Minibinder design against a Chitinimonas SH3 domain-containing protein

The surface covered by the binder consisted of several strands, rich in small and hydrophobic residues, bordered by loops bearing charged side chains. It belonged to an SH3 domain-containing protein from Chitinimonas, and the sequence used may represent just one domain. All structures and binding effects were computed rather than measured.

Target sequence: MRLALFSKGIAAGLLGLAAISATALEFRSVAEHGAVFYDTPSAQAKRLFVASKGLPVEVLVDNKDWLRVRDQSGALAWVEKKTLSAKRTVVVAQSKAEVRSAADIKASLLFTAEKAVLFDLLETGKTGWVKVRHRDGAMGYIRIEEVWGI

Starting binder, 93 residues: SEEERERRKRRLNAIARRFFEERGYEADGEAEEKDGFLTFRFRDAAAPEDDDDERNFITIVWKNPNFSDRGDDEEEENREFRELLRGAYEKTQ

Structure prediction before any mutation:
């Protein structure tokens, strides 16, 4: 039992340090259809996949012309900076997201969105809520825990 | 609905297969849905069957666009999807 106590203590300490540094999160989105993601920061590297416009990614490392990024699954890749946009997007991270008329759980439900549905991110200033716009023009508020990309 | 998502996957898969088969590729497995995204994988038909070099493959990740329940977005999705396919093919040449 003594080994388990030491293991728990070590893990807690490491998590605390990581939490302190989390405030530097930065997101981008794929600017145009056809962005290529690589295993190393070189156009001659192994191609991992090609992504559609609007895919949100979290920037972890900025290496001038290349970014190391993480997707919603936690998978890592390198991508050319020029293929990303500063335009913010989110994707539904839960099985469903409820889109409401206001930043309030009692507000009218406008529609629901399935996992991985893409939204433009319009506003982030309301505690626990984000304002989003679907490509078809529909707008509303989603609870922040239902999306990824913030 | 699950039936609508399956029809959409089959439709997009047919578009991708036609596009890549005309260009010397063949499907590598079935289209998959993972975390709500559709993934399509193709391999160079001229490559040896057991050659796992990633240069012989093209993997496409398509968003789950949940195009509006309110209308006929299918042709717009097809057009955008073909743009992705062209981009992927050009980058692998």

In the starting model, the binder's fourth strand paired with the backbone of target V50, while its second helix lay across target H33, V50 and S52. Each variant was compared with the parent sequence, meaning the best design up to that point.

With F67H and E80L, the binder was predicted to bind less avidly. In the parent, loop residue F67 had only grazed target H134, while E80, on the second helix, formed a salt bridge with target R135. Leucine cannot supply that charge, but the variant could not be placed reliably on the target, so its contacts offered no explanation.

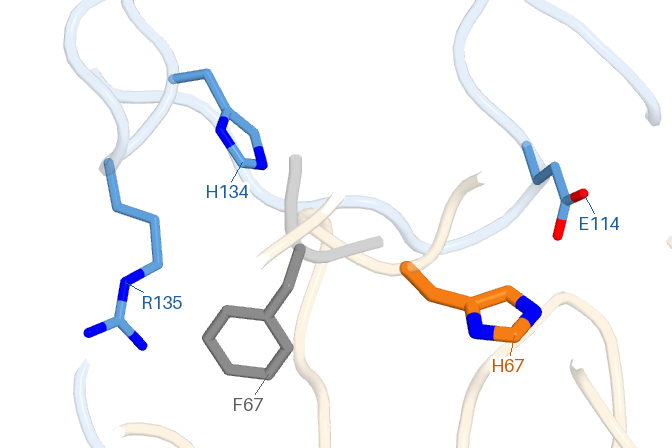
F67H near target E114, H134 and R135, with the variant laid onto the earlier pose, the old side chain gray, the new one orange and target residues blue. Throughout, dashed lines are the polar contacts of just the one model drawn; the text goes by what most predictions agree on, which may be fewer bonds.

The modelled interface after D35S and T92Y was about as stable as before. Serine at loop position 35 gave up the salt bridge to target K115, and binder P65 lost a backbone hydrogen bond to target H134. The larger tyrosine at helix position 92 kept contact with target R47 and also reached V50, possibly offsetting these losses. The parent was kept.

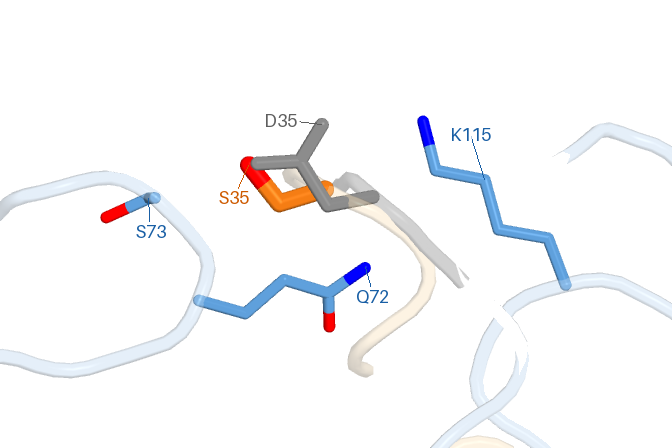
D35S beside target Q72, S73 and K115.

For D35N with S68A, the computed result was a loss of binding relative to the parent. Neutral asparagine also gave up the K115 salt bridge. Binder loop residue 68, previously just brushing target H134, now rested against E114. Since the bridge had been lost before without a net penalty, the missing serine hydroxyl may have mattered too.

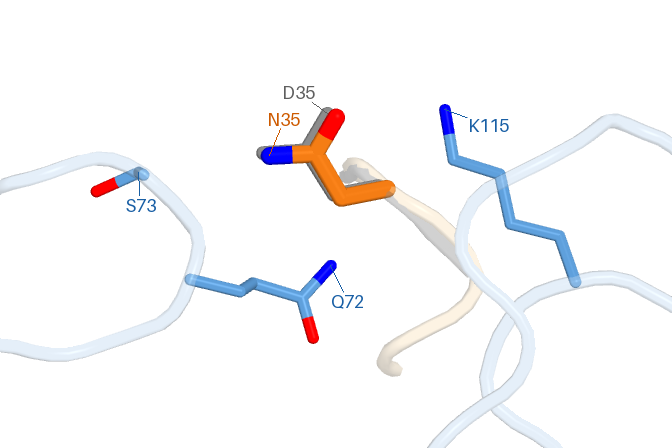
D35N beside target Q72, S73 and K115.

According to the model, E76D with E83I likely diminished binding greatly. Both sat on the second helix, where E76 had formed a salt bridge with target R135 and E83 had scarcely met target H33. Aspartate keeps the charge but shortens the reach, which might have hurt, although no dependable pose emerged to check this.

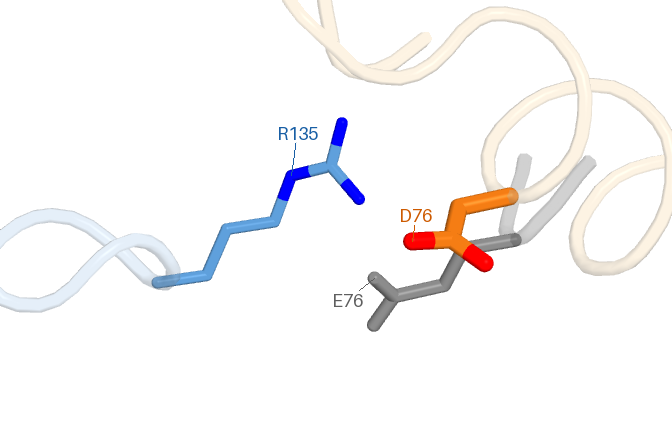
E76D near target R135.

The variant carrying F67V and R82E was predicted to be a better binder. Where phenylalanine had hardly engaged the target, the smaller valine settled against target F111 and A113. Its loop neighbors gained hydrogen bonds, N64 to target E114, N66 to the E114 backbone and S68 to the T112 backbone, though P65 lost its bond to H134. Helix position 82 made no lasting contact in either form, so a better-seated loop seemed the likelier cause. This variant became the parent.

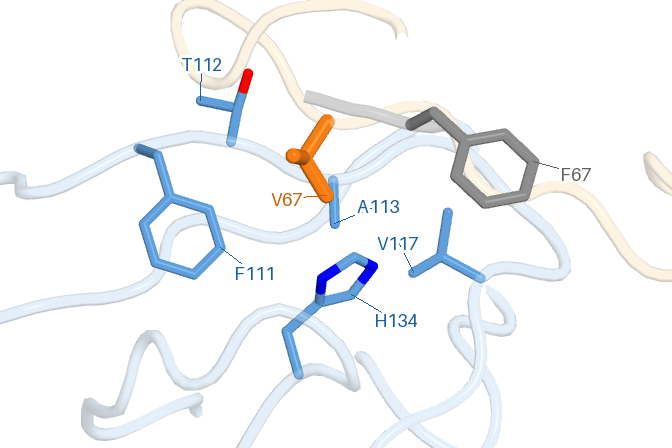
F67V among target F111, T112, A113, V117 and H134, with the old binder laid onto the new pose.

Combining V61N and K63P made the binder far stronger in the prediction. Strand residue 61 kept both its packing on target F49 and its backbone pairing with V50. In the adjoining loop, K63 had placed a positive charge close to target R135. Proline removed that charge, retained contact with target L118 and added S52, while binder R70 picked up target A138. Relief of repulsion and a stiffer loop were plausible reasons. Both mutations passed into the new parent.

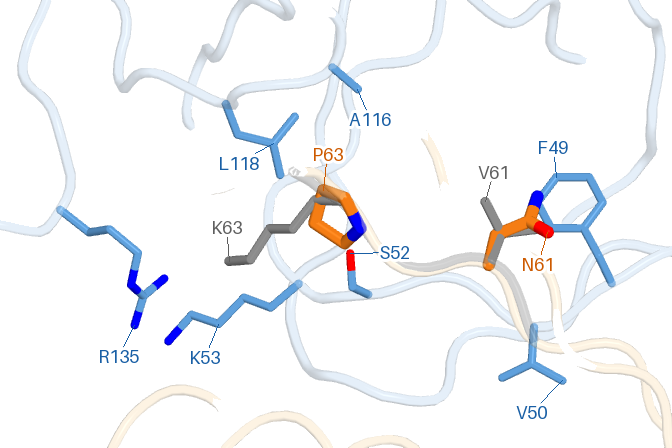
V61N and K63P with target F49, V50, S52, K53, A116, L118 and R135.

With R55A and E80F, predicted avidity for the target fell. Loop residue 55 still hydrogen-bonded to target R47, as it did so through its backbone. F80 lay against target R135 but could not form a salt bridge, suggesting that bulk was a poor substitute for charge.

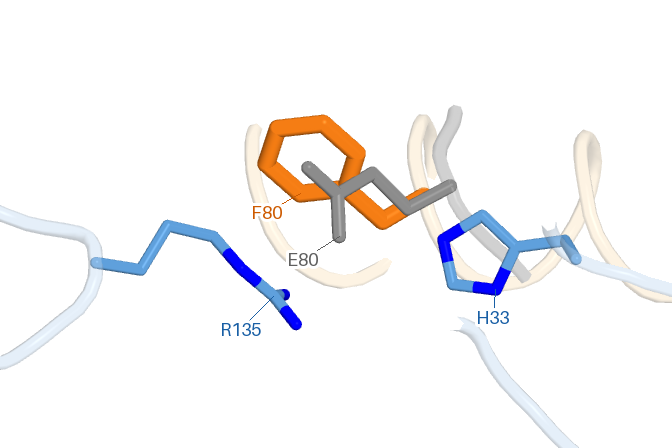
E80F near target H33 and R135.

After N64I and R70K, the computed interface was much less stable. Binder N64 had hydrogen-bonded to target E114 and the backbones of K115 and A116, and packed on A116 and V117. Isoleucine, lacking the amide, held none of these contacts. Further along the loop, R70 had covered target F111 and A138 and formed a salt bridge with D136, whereas lysine, despite its charge, only skimmed D136 and A138. Binder P63 also lost its packing.

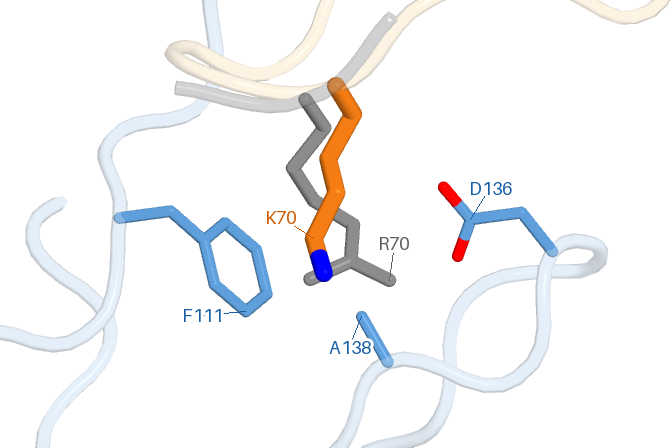
R70K beside target F111, D136 and A138.

Predicted binding for E54V with E80T showed a large loss against the parent. Loop residue 54 no longer rested on target K46, and the short T80 touched target H33 instead of pairing with R135. The binder shifted, breaking the bridge from its D35 to target K115 and moving its F37 from target L55 and Q72 to F49. Removing two acids beside basic target residues may have loosened the pose.

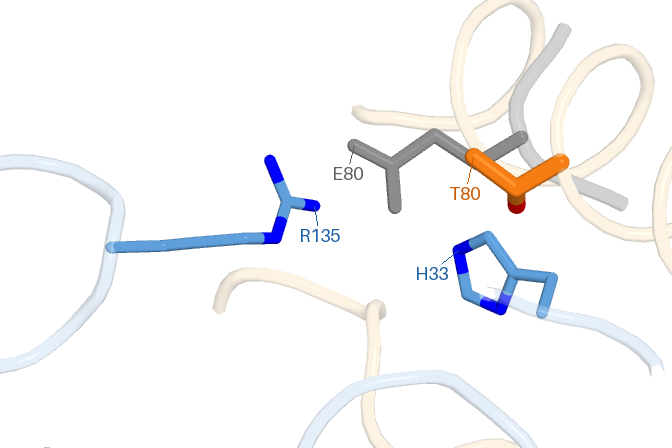
E80T near target H33 and R135.

The model indicated that I60A with E80L weakened binding. Strand residue 60 made only glancing contact with target V50 before and after. L80 traded the R135 salt bridge for simple packing, and binder L84 lost target S52, though binder N61 gained a backbone hydrogen bond there. The recurring losses pointed to a need for the acid at 80, but it was never mutated alone.

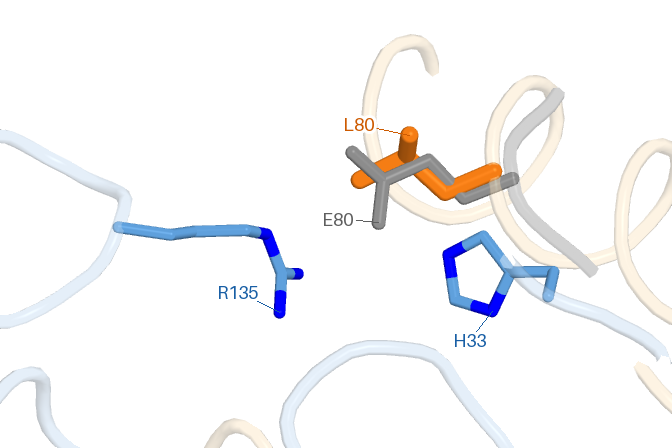
E80L near target H33 and R135.

F57Y with A88L gave what was expected to be a much worse binder. Strand residue 57 lost its backbone hydrogen bond to target R47, while helix residue 88 still packed on target V50. Leucine may have been too large for a gap that suited alanine, or the added tyrosine hydroxyl may have disturbed the strand.

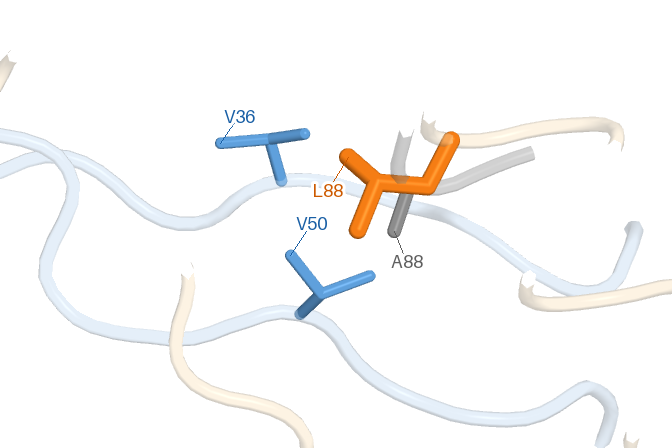
A88L beside target V36 and V50.

The R70H and G87N variant bound about the same in the model. Histidine lost the arginine's packing and its salt bridge to target D136. On the second helix, N87 hydrogen-bonded to the backbone of target H33, which glycine had only brushed, and E80 gained contact with H33. Gains and losses may have cancelled, and the parent stayed.

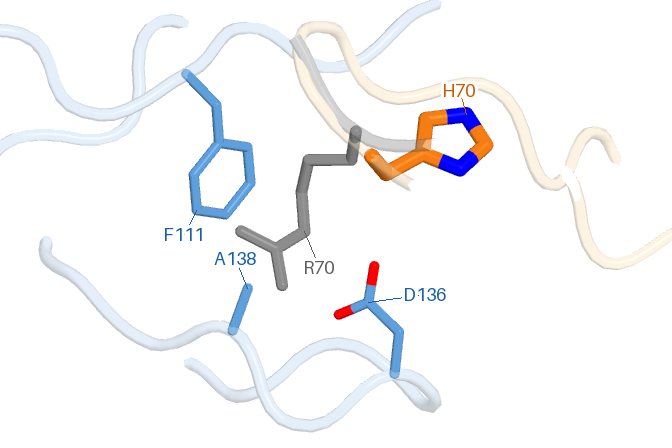
R70H beside target F111, D136 and A138.

With N13S and L84F, the binder was computed to hold the target more avidly. Position 13, on the first helix, had no persistent target contact either way. On the second helix, L84 had touched target H33 and S52, and the broader phenylalanine added V50 and A51, plausibly filling this patch better. Binder E80 and K91 gained contacts with target H33 and G34 respectively, while P63 lost S52. This variant became the parent.

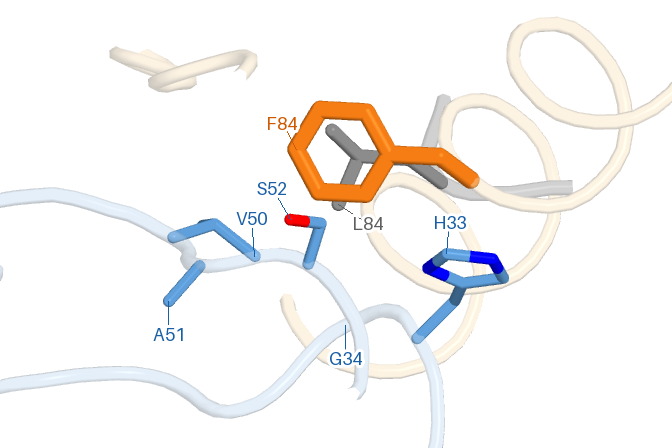
L84F against target H33, G34, V50, A51 and S52.

F37S and R55W left the predicted interface less stable. From the third strand, F37 had spanned target L55, Q72, V91 and A116, whereas serine hardly reached A116. W55 packed on target Q44 and R47 but lost the backbone hydrogen bond to R47. The new contacts apparently did not make up for uncovering a largely hydrophobic patch.

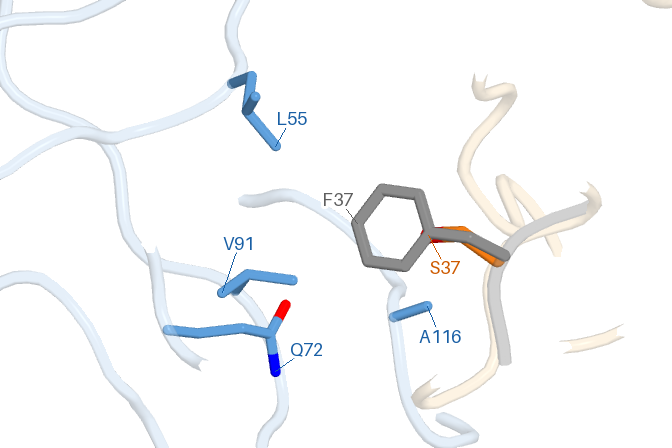
F37S near target L55, Q72, V91 and A116.

For N61V with V67Y, modelled binding was on a par with the parent, which was retained. Restoring valine at 61 left its contacts unchanged, hinting that K63P had supplied the earlier gain. Y67 kept the valine's contacts, reached target A138 and hydrogen-bonded to D136, but binder R70 lost target F111 and A138. The two side chains may have competed for the same surface.

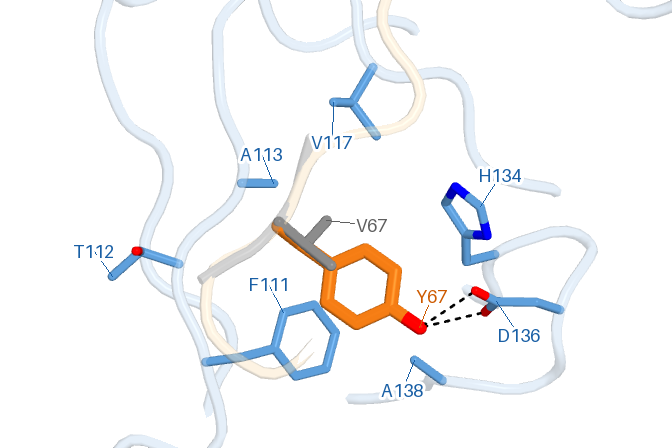
V67Y among target F111, T112, A113, V117, H134, D136 and A138.

By the model's account, N64I with R70I diminished binding. I64 again lost all of the asparagine's contacts. I70 packed on target F111 and D136 but could form no salt bridge. Because the R70H variant had lost that bridge without a net penalty, N64 seemed the more important loss, though this was not tested separately.

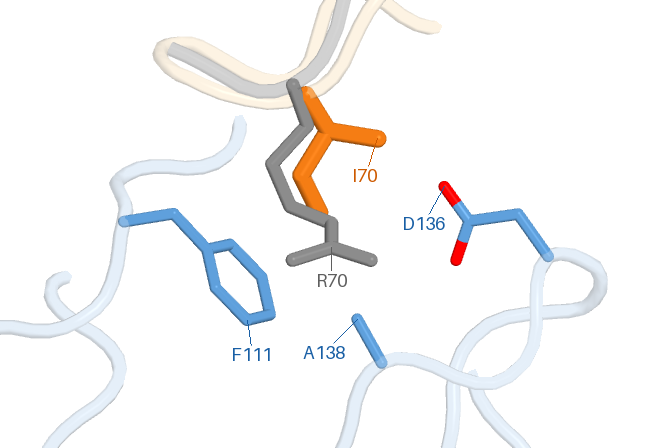
R70I beside target F111, D136 and A138.

The best design overall carried N13S, V61N, K63P, F67V, R82E and L84F. It was predicted to bind far better than the starting binder, with a confidently modelled interface.

Final sequence: SEEERERRKRRLSAIARRFFEERGYEADGEAEEKDGFLTFRFRDAAAPEDDDDERNFITINWPNPNVSDRGDDEEEENREFEEFLRGAYEKTQ

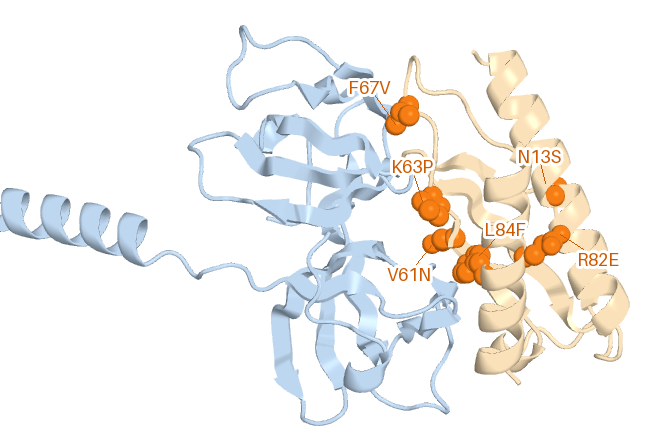
The whole final complex, with the target pale blue, the binder pale orange and side chains differing from the start as orange spheres.

The predictions favored a binder whose residues 59 and 61 paired with the backbone of target V50, with valine or asparagine acceptable at 61. The following loop did best with proline at 63, asparagine at 64 and serine at 68 to bond along target T112 to A116, and valine or tyrosine at 67 against target F111 and A113. Phenylalanines suited binder positions 37, over target L55 and V91, and 84, across target H33 and V50 to S52. Glutamates at binder 76 and 80 were favored near target R135, whereas the salt bridges from binder D35 and R70 appeared more negotiable.

As mutations always came in pairs, these preferences remained inferences. The predictions argued against a positive charge near target R135, an uncharged residue at binder 80, isoleucine at 64, a small polar residue at 37 and, less certainly, extra bulk at 88.